User: The target is the regulatory protein RecX.

Target sequence: MANGRECETVAVRLLAQREHSRQELAQKVRQRCECDTISLNALLDKLQSLGYLDDARYAAAFVRSSISRGRGPQRINYELREHGVDDATAAQALAEADVDWHDLACEQRIKKFGGEIPADYKERARQSRFLAGRGFYTDAIKAAFQ

Starting minibinder: MREELEEIIARVAKRKGLPETAEGGRASVLYEVIDEVDDDEVFEGLLELLQRVERGEIDDLREVLERALEIADEVEERRKRE

Structure prediction before any mutation:
């Protein structure tokens, strides 16, 4: 009943709007048209070979957007994994962004709380938890108070 | 407090386009909810919940969100006894 041409039209339309991970595109195509798993995987392989579907390109865009919103690498990694991007691809995208995570964490602390470094242990803990919630690792959080 | 968190959850769910059966996204939804929470005690509870989700202790988004609302209730109840 459903065929690869119908699913291909849907997939191409979605990709024309923005980047998708392979997993996200698969889910959306399944929701919009009937195609079996074999046909869907063949379509995704085809789109990938043609360069229309590229998890690395998706990951790079996701990393850039996340950095601009002040997110740390722990959060970015977890979210990429949830979107179906494999660990090696996510690691590459983070490395290629060439971000000083220590500086970014410091910028986020200053933006939220101001530039004064708190002497009070409870306030330092509160600010550290905020940075942890943004997805920064301990080393960057420590550096944010220097 | 519970109602404010429900509004945050609703906005996050709409923004992410989550279906009722959200595959993955448990921690990413919680991260976005945490972004909008201003109450320090609620925030701290949600961060602890996030750690449990990241450890795989809770793998159902509905359960995660229900626990988040319970945290808000617990904070409010504790304050009433003050």

All structures and binding effects here are computed rather than measured, so they may be mistaken.

What does the binder mutation E32Y do in the first round?

Model: E32Y gives a predicted loss. Glu32, on binder helix 2, sits near the like-charged target Glu79. Tyrosine removes that charge, yet the variant cannot be placed reliably on the target, perhaps because the ring fits poorly. The starting design remains the parent sequence.

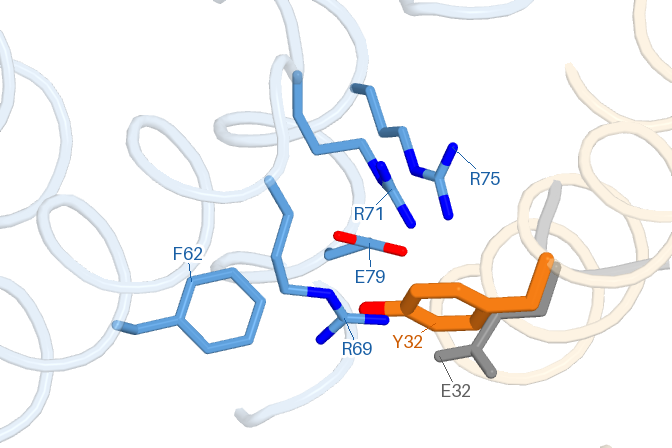
E32Y overlaid on the parent pose near target Arg75 and Glu79, with the old side chain gray, the new one orange and target residues blue. The close-ups each come from a single predicted structure, whose polar contacts are dashed; the text goes by what most predictions agree on, which may be fewer bonds.

User: What about Y31K with D35T?

Model: Predicted binding is weaker, so neither is kept. On binder helix 2, Tyr31 rests against target Arg75 and Gly133, while Asp35 forms salt bridges with target Arg71 and Arg75. No dependable binding mode emerges. Adding a positive charge and removing a negative one probably suits these arginines badly.

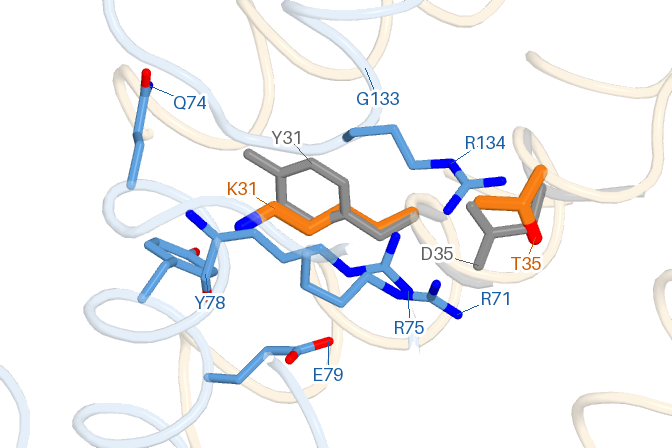
Y31K and D35T overlaid on the parent pose near target Arg71, Arg75 and Gly133.

User: And Y31S alone?

Model: Y31S is predicted to diminish binding and is dropped. The binder's placement becomes uncertain, suggesting that serine is too small to replace the ring against target Arg75 and Gly133.

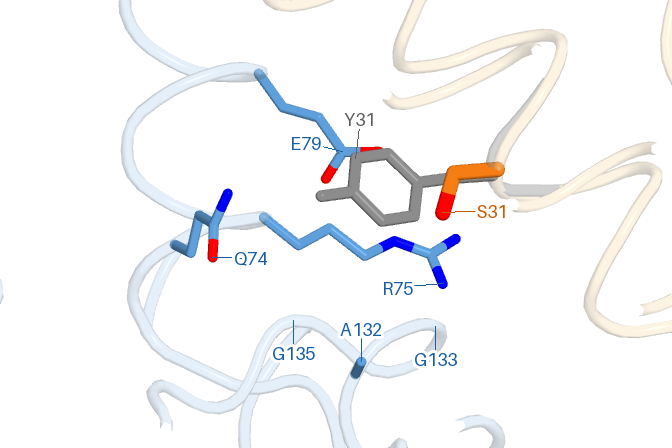
Y31S overlaid on the parent pose near target Arg75 and Gly133.

User: How does E44A fare?

Model: The modelled interface improves, and E44A enters the parent sequence. Glu44, on binder helix 3, lies against target Arg129 and forms a salt bridge with it. Alanine keeps the packing without the charge pair. The contacts alone do not explain the gain, but that salt bridge appears dispensable.

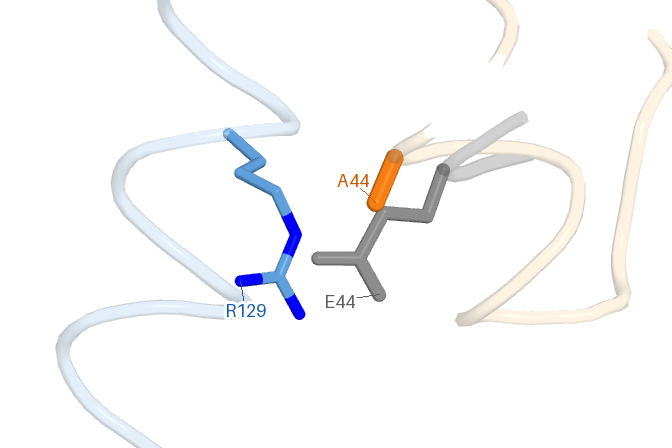
E44A beside target Arg129.

User: What happens with A27E and D40P?

Model: The pair brings a large predicted loss and is discarded. Binder Ala27, on helix 2, touches target Tyr78 and makes a backbone hydrogen bond to target Glu82; binder Asp40, on helix 3, meets target Arg126. The variant has no clear docking position. Glutamate may repel Glu82, or proline may disturb the helix.

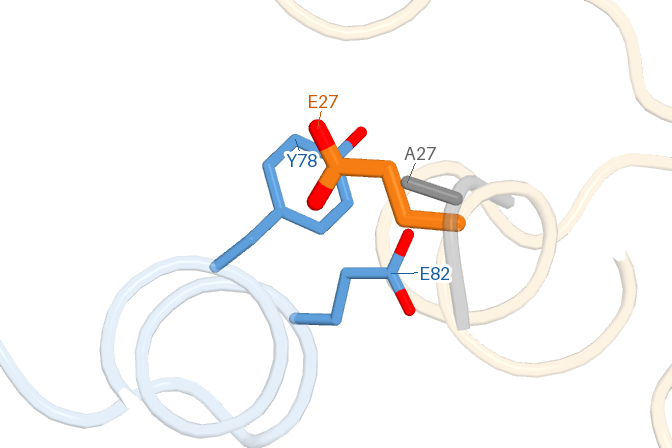
A27E overlaid on the parent pose near target Tyr78 and Glu82.

User: What does A44I do?

Model: Predicted binding is much weaker, so the binder keeps Ala44. Alanine fits against target Arg129, whereas isoleucine leaves the complex poorly defined. Since alanine also outperforms glutamate, this spot may prefer a small side chain.

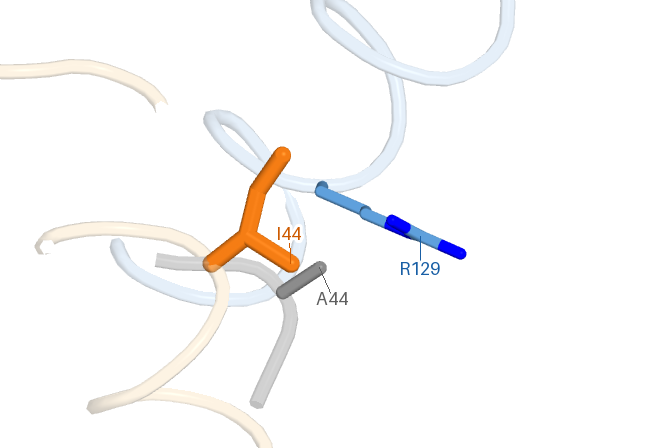
A44I beside target Arg129.

User: How about A27I with F43L?

Model: The modelled interface deteriorates sharply, and the parent sequence stands. Binder Ala27 lies against target Tyr78, and Phe43, on binder helix 3, against target Arg129 and Phe130. The variant finds no convincing fit. Isoleucine could crowd the first site or leucine underfill the second, but this round cannot separate them.

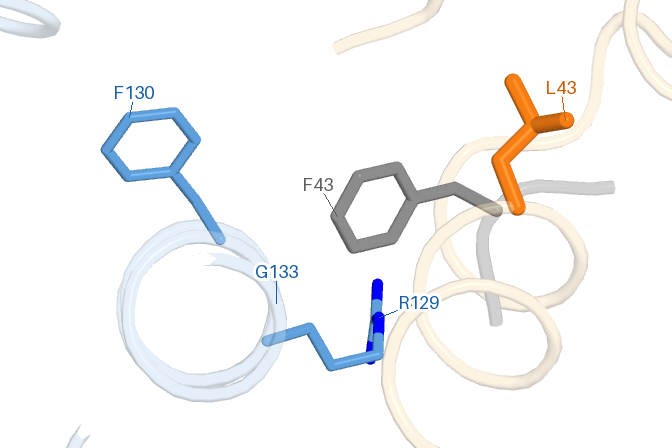
F43L overlaid on the parent pose near target Arg129, Phe130 and Gly133.

User: And Y31G with V53Y?

Model: Together they are predicted to diminish binding greatly, and both are dropped. Glycine removes the binder's ring from target Arg75 and Gly133 and may loosen helix 2. Val53, on binder helix 3, only grazes target Tyr78. Without a trustworthy complex, what tyrosine does there is unknown.

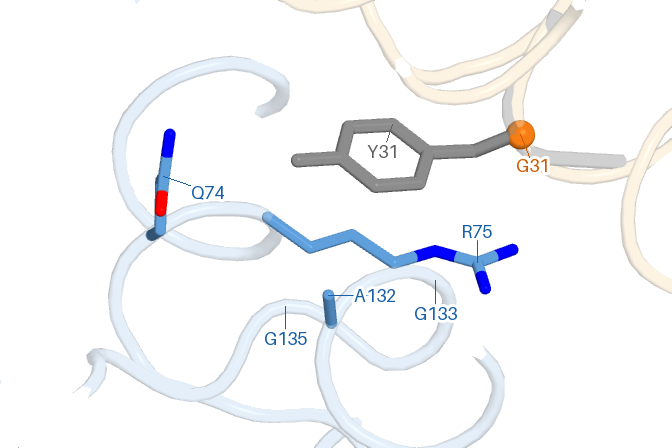
Y31G overlaid on the parent pose near target Arg75 and Gly133.

User: What comes of A27R and Y31E?

Model: A large predicted loss follows, leaving the parent sequence unchanged. Both put charges where uncharged binder residues pack, Ala27 against target Tyr78 and Tyr31 against target Arg75 and Gly133. Opposite charges lie nearby on the target, but no reliable arrangement results, suggesting that shape matters more here than charge pairing.

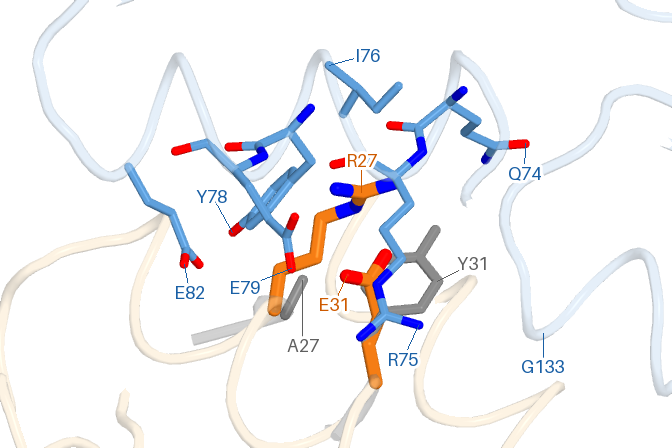
Y31E and A27R overlaid on the parent pose near target Arg75, Tyr78 and Glu82.

User: What is the effect of L47D?

Model: Predicted binding becomes far weaker, and the mutation is set aside. Leu47, on binder helix 3, nestles against target Arg129 and Ala132. With aspartate, the docking is uncertain. A short, charged side chain is costly to shield from water and probably cannot replace leucine's nonpolar packing.

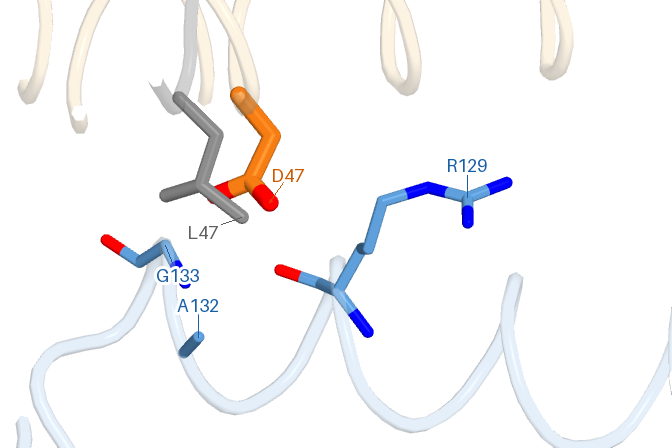
L47D beside target Arg129, Ala132 and Gly133.

User: And I34V with L47F?

Model: The modelled interface deteriorates markedly, so neither is kept. Ile34, on binder helix 2, brushes target Gly133, while valine makes no lasting contact. Binder Phe47 meets target Ala132 and Gly133, where leucine meets Arg129 and Ala132.

Elsewhere, binder Ser28 trades a hydrogen bond to target Glu82 for one to Glu79, and binder Ala44 leaves target Arg129. Binder Asp35 gains a salt bridge to target Arg134, and binder Val53 a backbone hydrogen bond to target Tyr78. The pair may shift the binder into a poorer fit despite these new contacts.

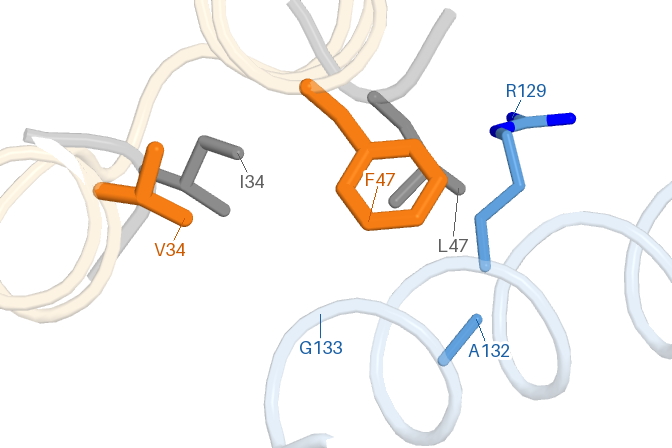
L47F and I34V beside target Arg129, Ala132 and Gly133.

User: How does D35M turn out?

Model: It causes a large predicted loss and is not retained. In the current parent sequence, binder Asp35 forms a salt bridge with target Arg75. Neutral methionine cannot do so, which may be why the variant lacks a well-defined position on the target.

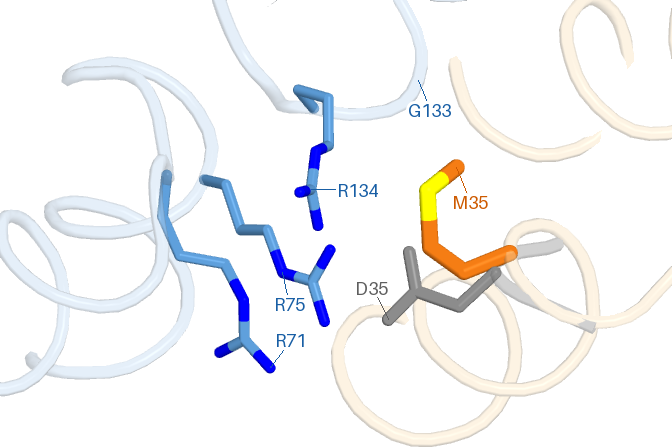
D35M overlaid on the parent pose near target Arg71, Arg75 and Arg134.

User: What about Y31W with E54D?

Model: Predicted binding is much weaker, and both are discarded. Binder Tyr31 sits against target Arg75 and Gly133, while Glu54, on binder helix 3, hydrogen-bonds to target Gln74 and leans on target Tyr78. The new contacts cannot be read with confidence. Tryptophan may be too bulky, or aspartate too short.

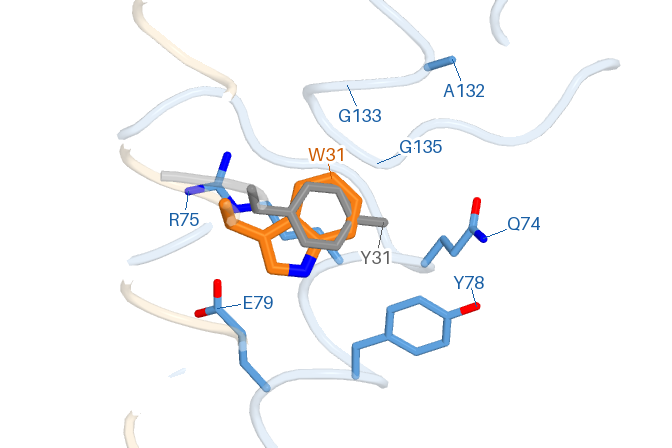
Y31W beside target Gln74, Arg75, Tyr78 and Gly133.

User: What do A13L and E54M do?

Model: They are predicted to boost binding greatly, and both join the parent sequence. Binder Met54 gives up glutamate's hydrogen bond to target Gln74, packs against Gln74 and Tyr78, and adds a backbone hydrogen bond to Tyr78. A flexible, nonpolar side chain plausibly suits that aromatic surface. Position 13, on binder helix 1, has no persistent target contact before or after, but leucine could act through the fold, so the gain belongs to the pair.

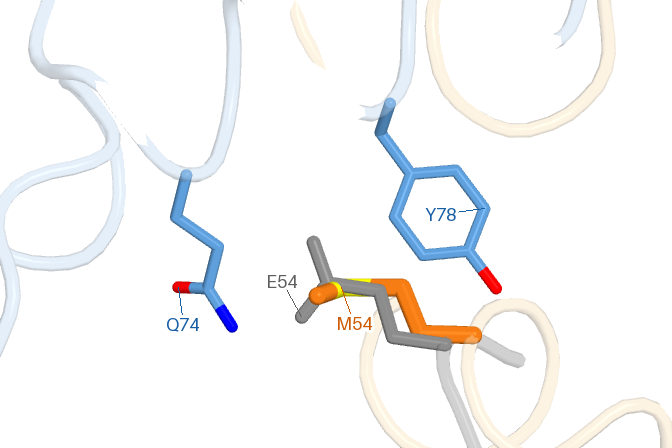
E54M beside target Gln74 and Tyr78.

User: And G25Y with E32D?

Model: This round gives a predicted gain, and both mutations carry forward. Gly25, in a binder loop, only skims target Glu82. Tyrosine hydrogen-bonds to target Gln23 and Gln27 and lies against target Gln27, Glu82 and His83. Binder Glu32 hardly meets target Arg75, whereas aspartate forms a salt bridge with it, though near the like-charged target Glu79. Binder Ser28 loses its packing against Glu79. The wider footprint, the new charge pair or both could account for the gain.

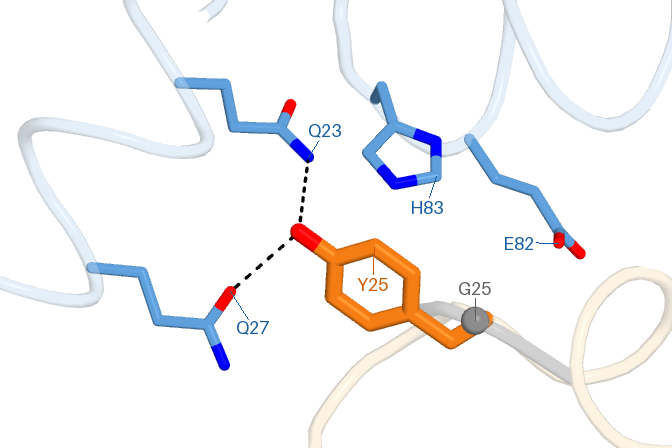
G25Y beside target Gln23, Gln27, Glu82 and His83.

User: How do D40A and M54R fare?

Model: The modelled interface deteriorates, so the parent sequence holds. Binder Ala40 loses aspartate's contact with target Arg126. Binder Arg54 keeps methionine's contacts with target Gln74 and Tyr78 and adds a hydrogen bond to Gln74. The cost may come from the lost contact or from extra positive charge facing an arginine-rich target.

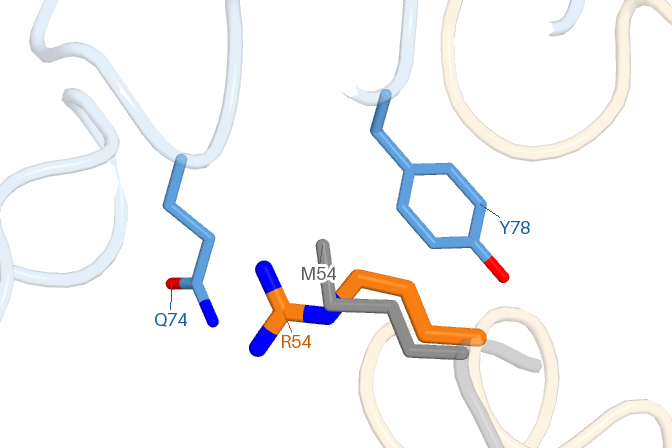
M54R beside target Gln74 and Tyr78.

User: What happens with S28T and D35W?

Model: The predicted loss is large, and neither is adopted. On binder helix 2, Thr28 keeps serine's hydrogen bonds to target Glu82 and adds packing against target Glu79. Binder Trp35 rests on target Arg134, giving up the salt bridges to target Arg71 and Arg75. Binder Tyr31 also reaches target Gly135, and binder Asp32 is no longer close to Glu79. Losing the salt bridges is a plausible cause, as with D35M, though threonine is not tested alone.

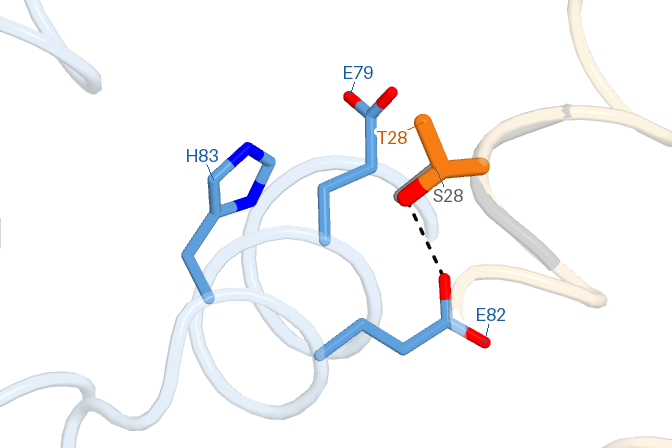
S28T beside target Glu79, Glu82 and His83.

User: And Y31K by itself?

Model: Y31K is predicted to diminish binding severely and is dropped. Binder Tyr31 still lies against target Arg75 and Gly133, and with lysine there is no dependable complex. Lysine lacks the flat ring and may also repel Arg75.

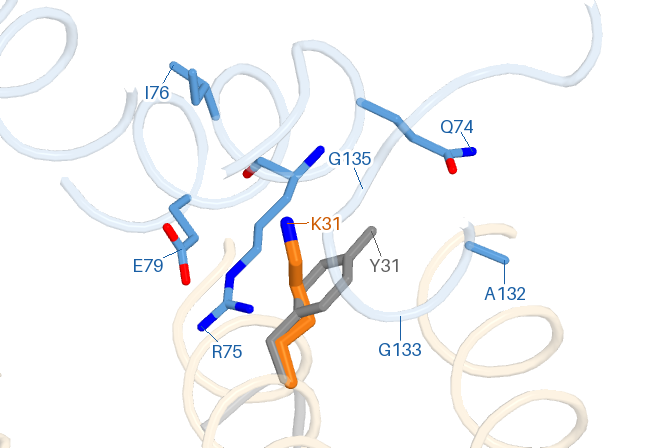
Y31K overlaid on the parent pose near target Arg75 and Gly133.

User: Which design is best overall, and what does this target want from a binder?

Model: The best carries A13L, G25Y, E32D, E44A and E54M. Its predicted binding is far stronger than the starting design's, and its interface is modelled with confidence.

Final sequence: MREELEEIIARVLKRKGLPETAEGYRASVLYDVIDEVDDDEVFAGLLELLQRVMRGEIDDLREVLERALEIADEVEERRKRE

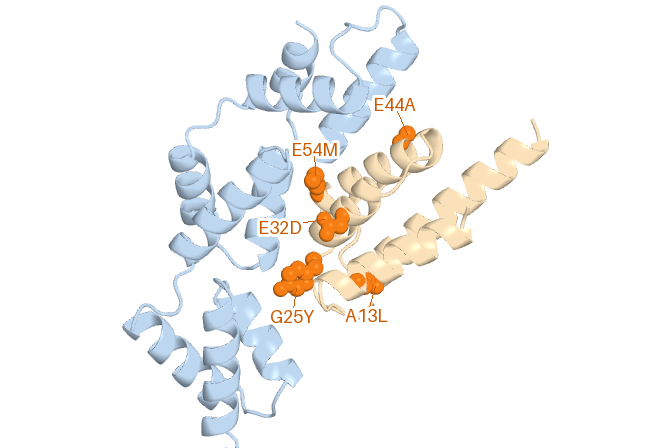
The whole final complex, with the target pale blue, the binder pale orange and side chains that differ from the start as orange spheres.

The predictions favor a binder whose residues 26 to 28 make backbone hydrogen bonds to target Glu82, with a small alanine at 27. Helix 2 does best with Tyr31 against target Arg75 and Gly133, and an acidic Asp35 facing target Arg71 and Arg75. Binder Tyr25 and Asp32 are favored as a pair, the ring reaching target Gln23, Gln27 and His83 and the acid meeting Arg75.

On binder helix 3, the predictions favor nonpolar packing: Phe43 and Leu47 against the target patch of Arg129, Phe130 and Ala132, and Met54, introduced alongside Leu13, against target Gln74 and Tyr78. Binder Asp40 stays beside target Arg126, and alanine is the best residue tried at 44.

They disfavor serine or lysine at binder position 31, methionine at 35, isoleucine at 44 and aspartate at 47. Other replacements at 31 and larger residues at 27 also look risky, though that evidence comes only from paired mutations.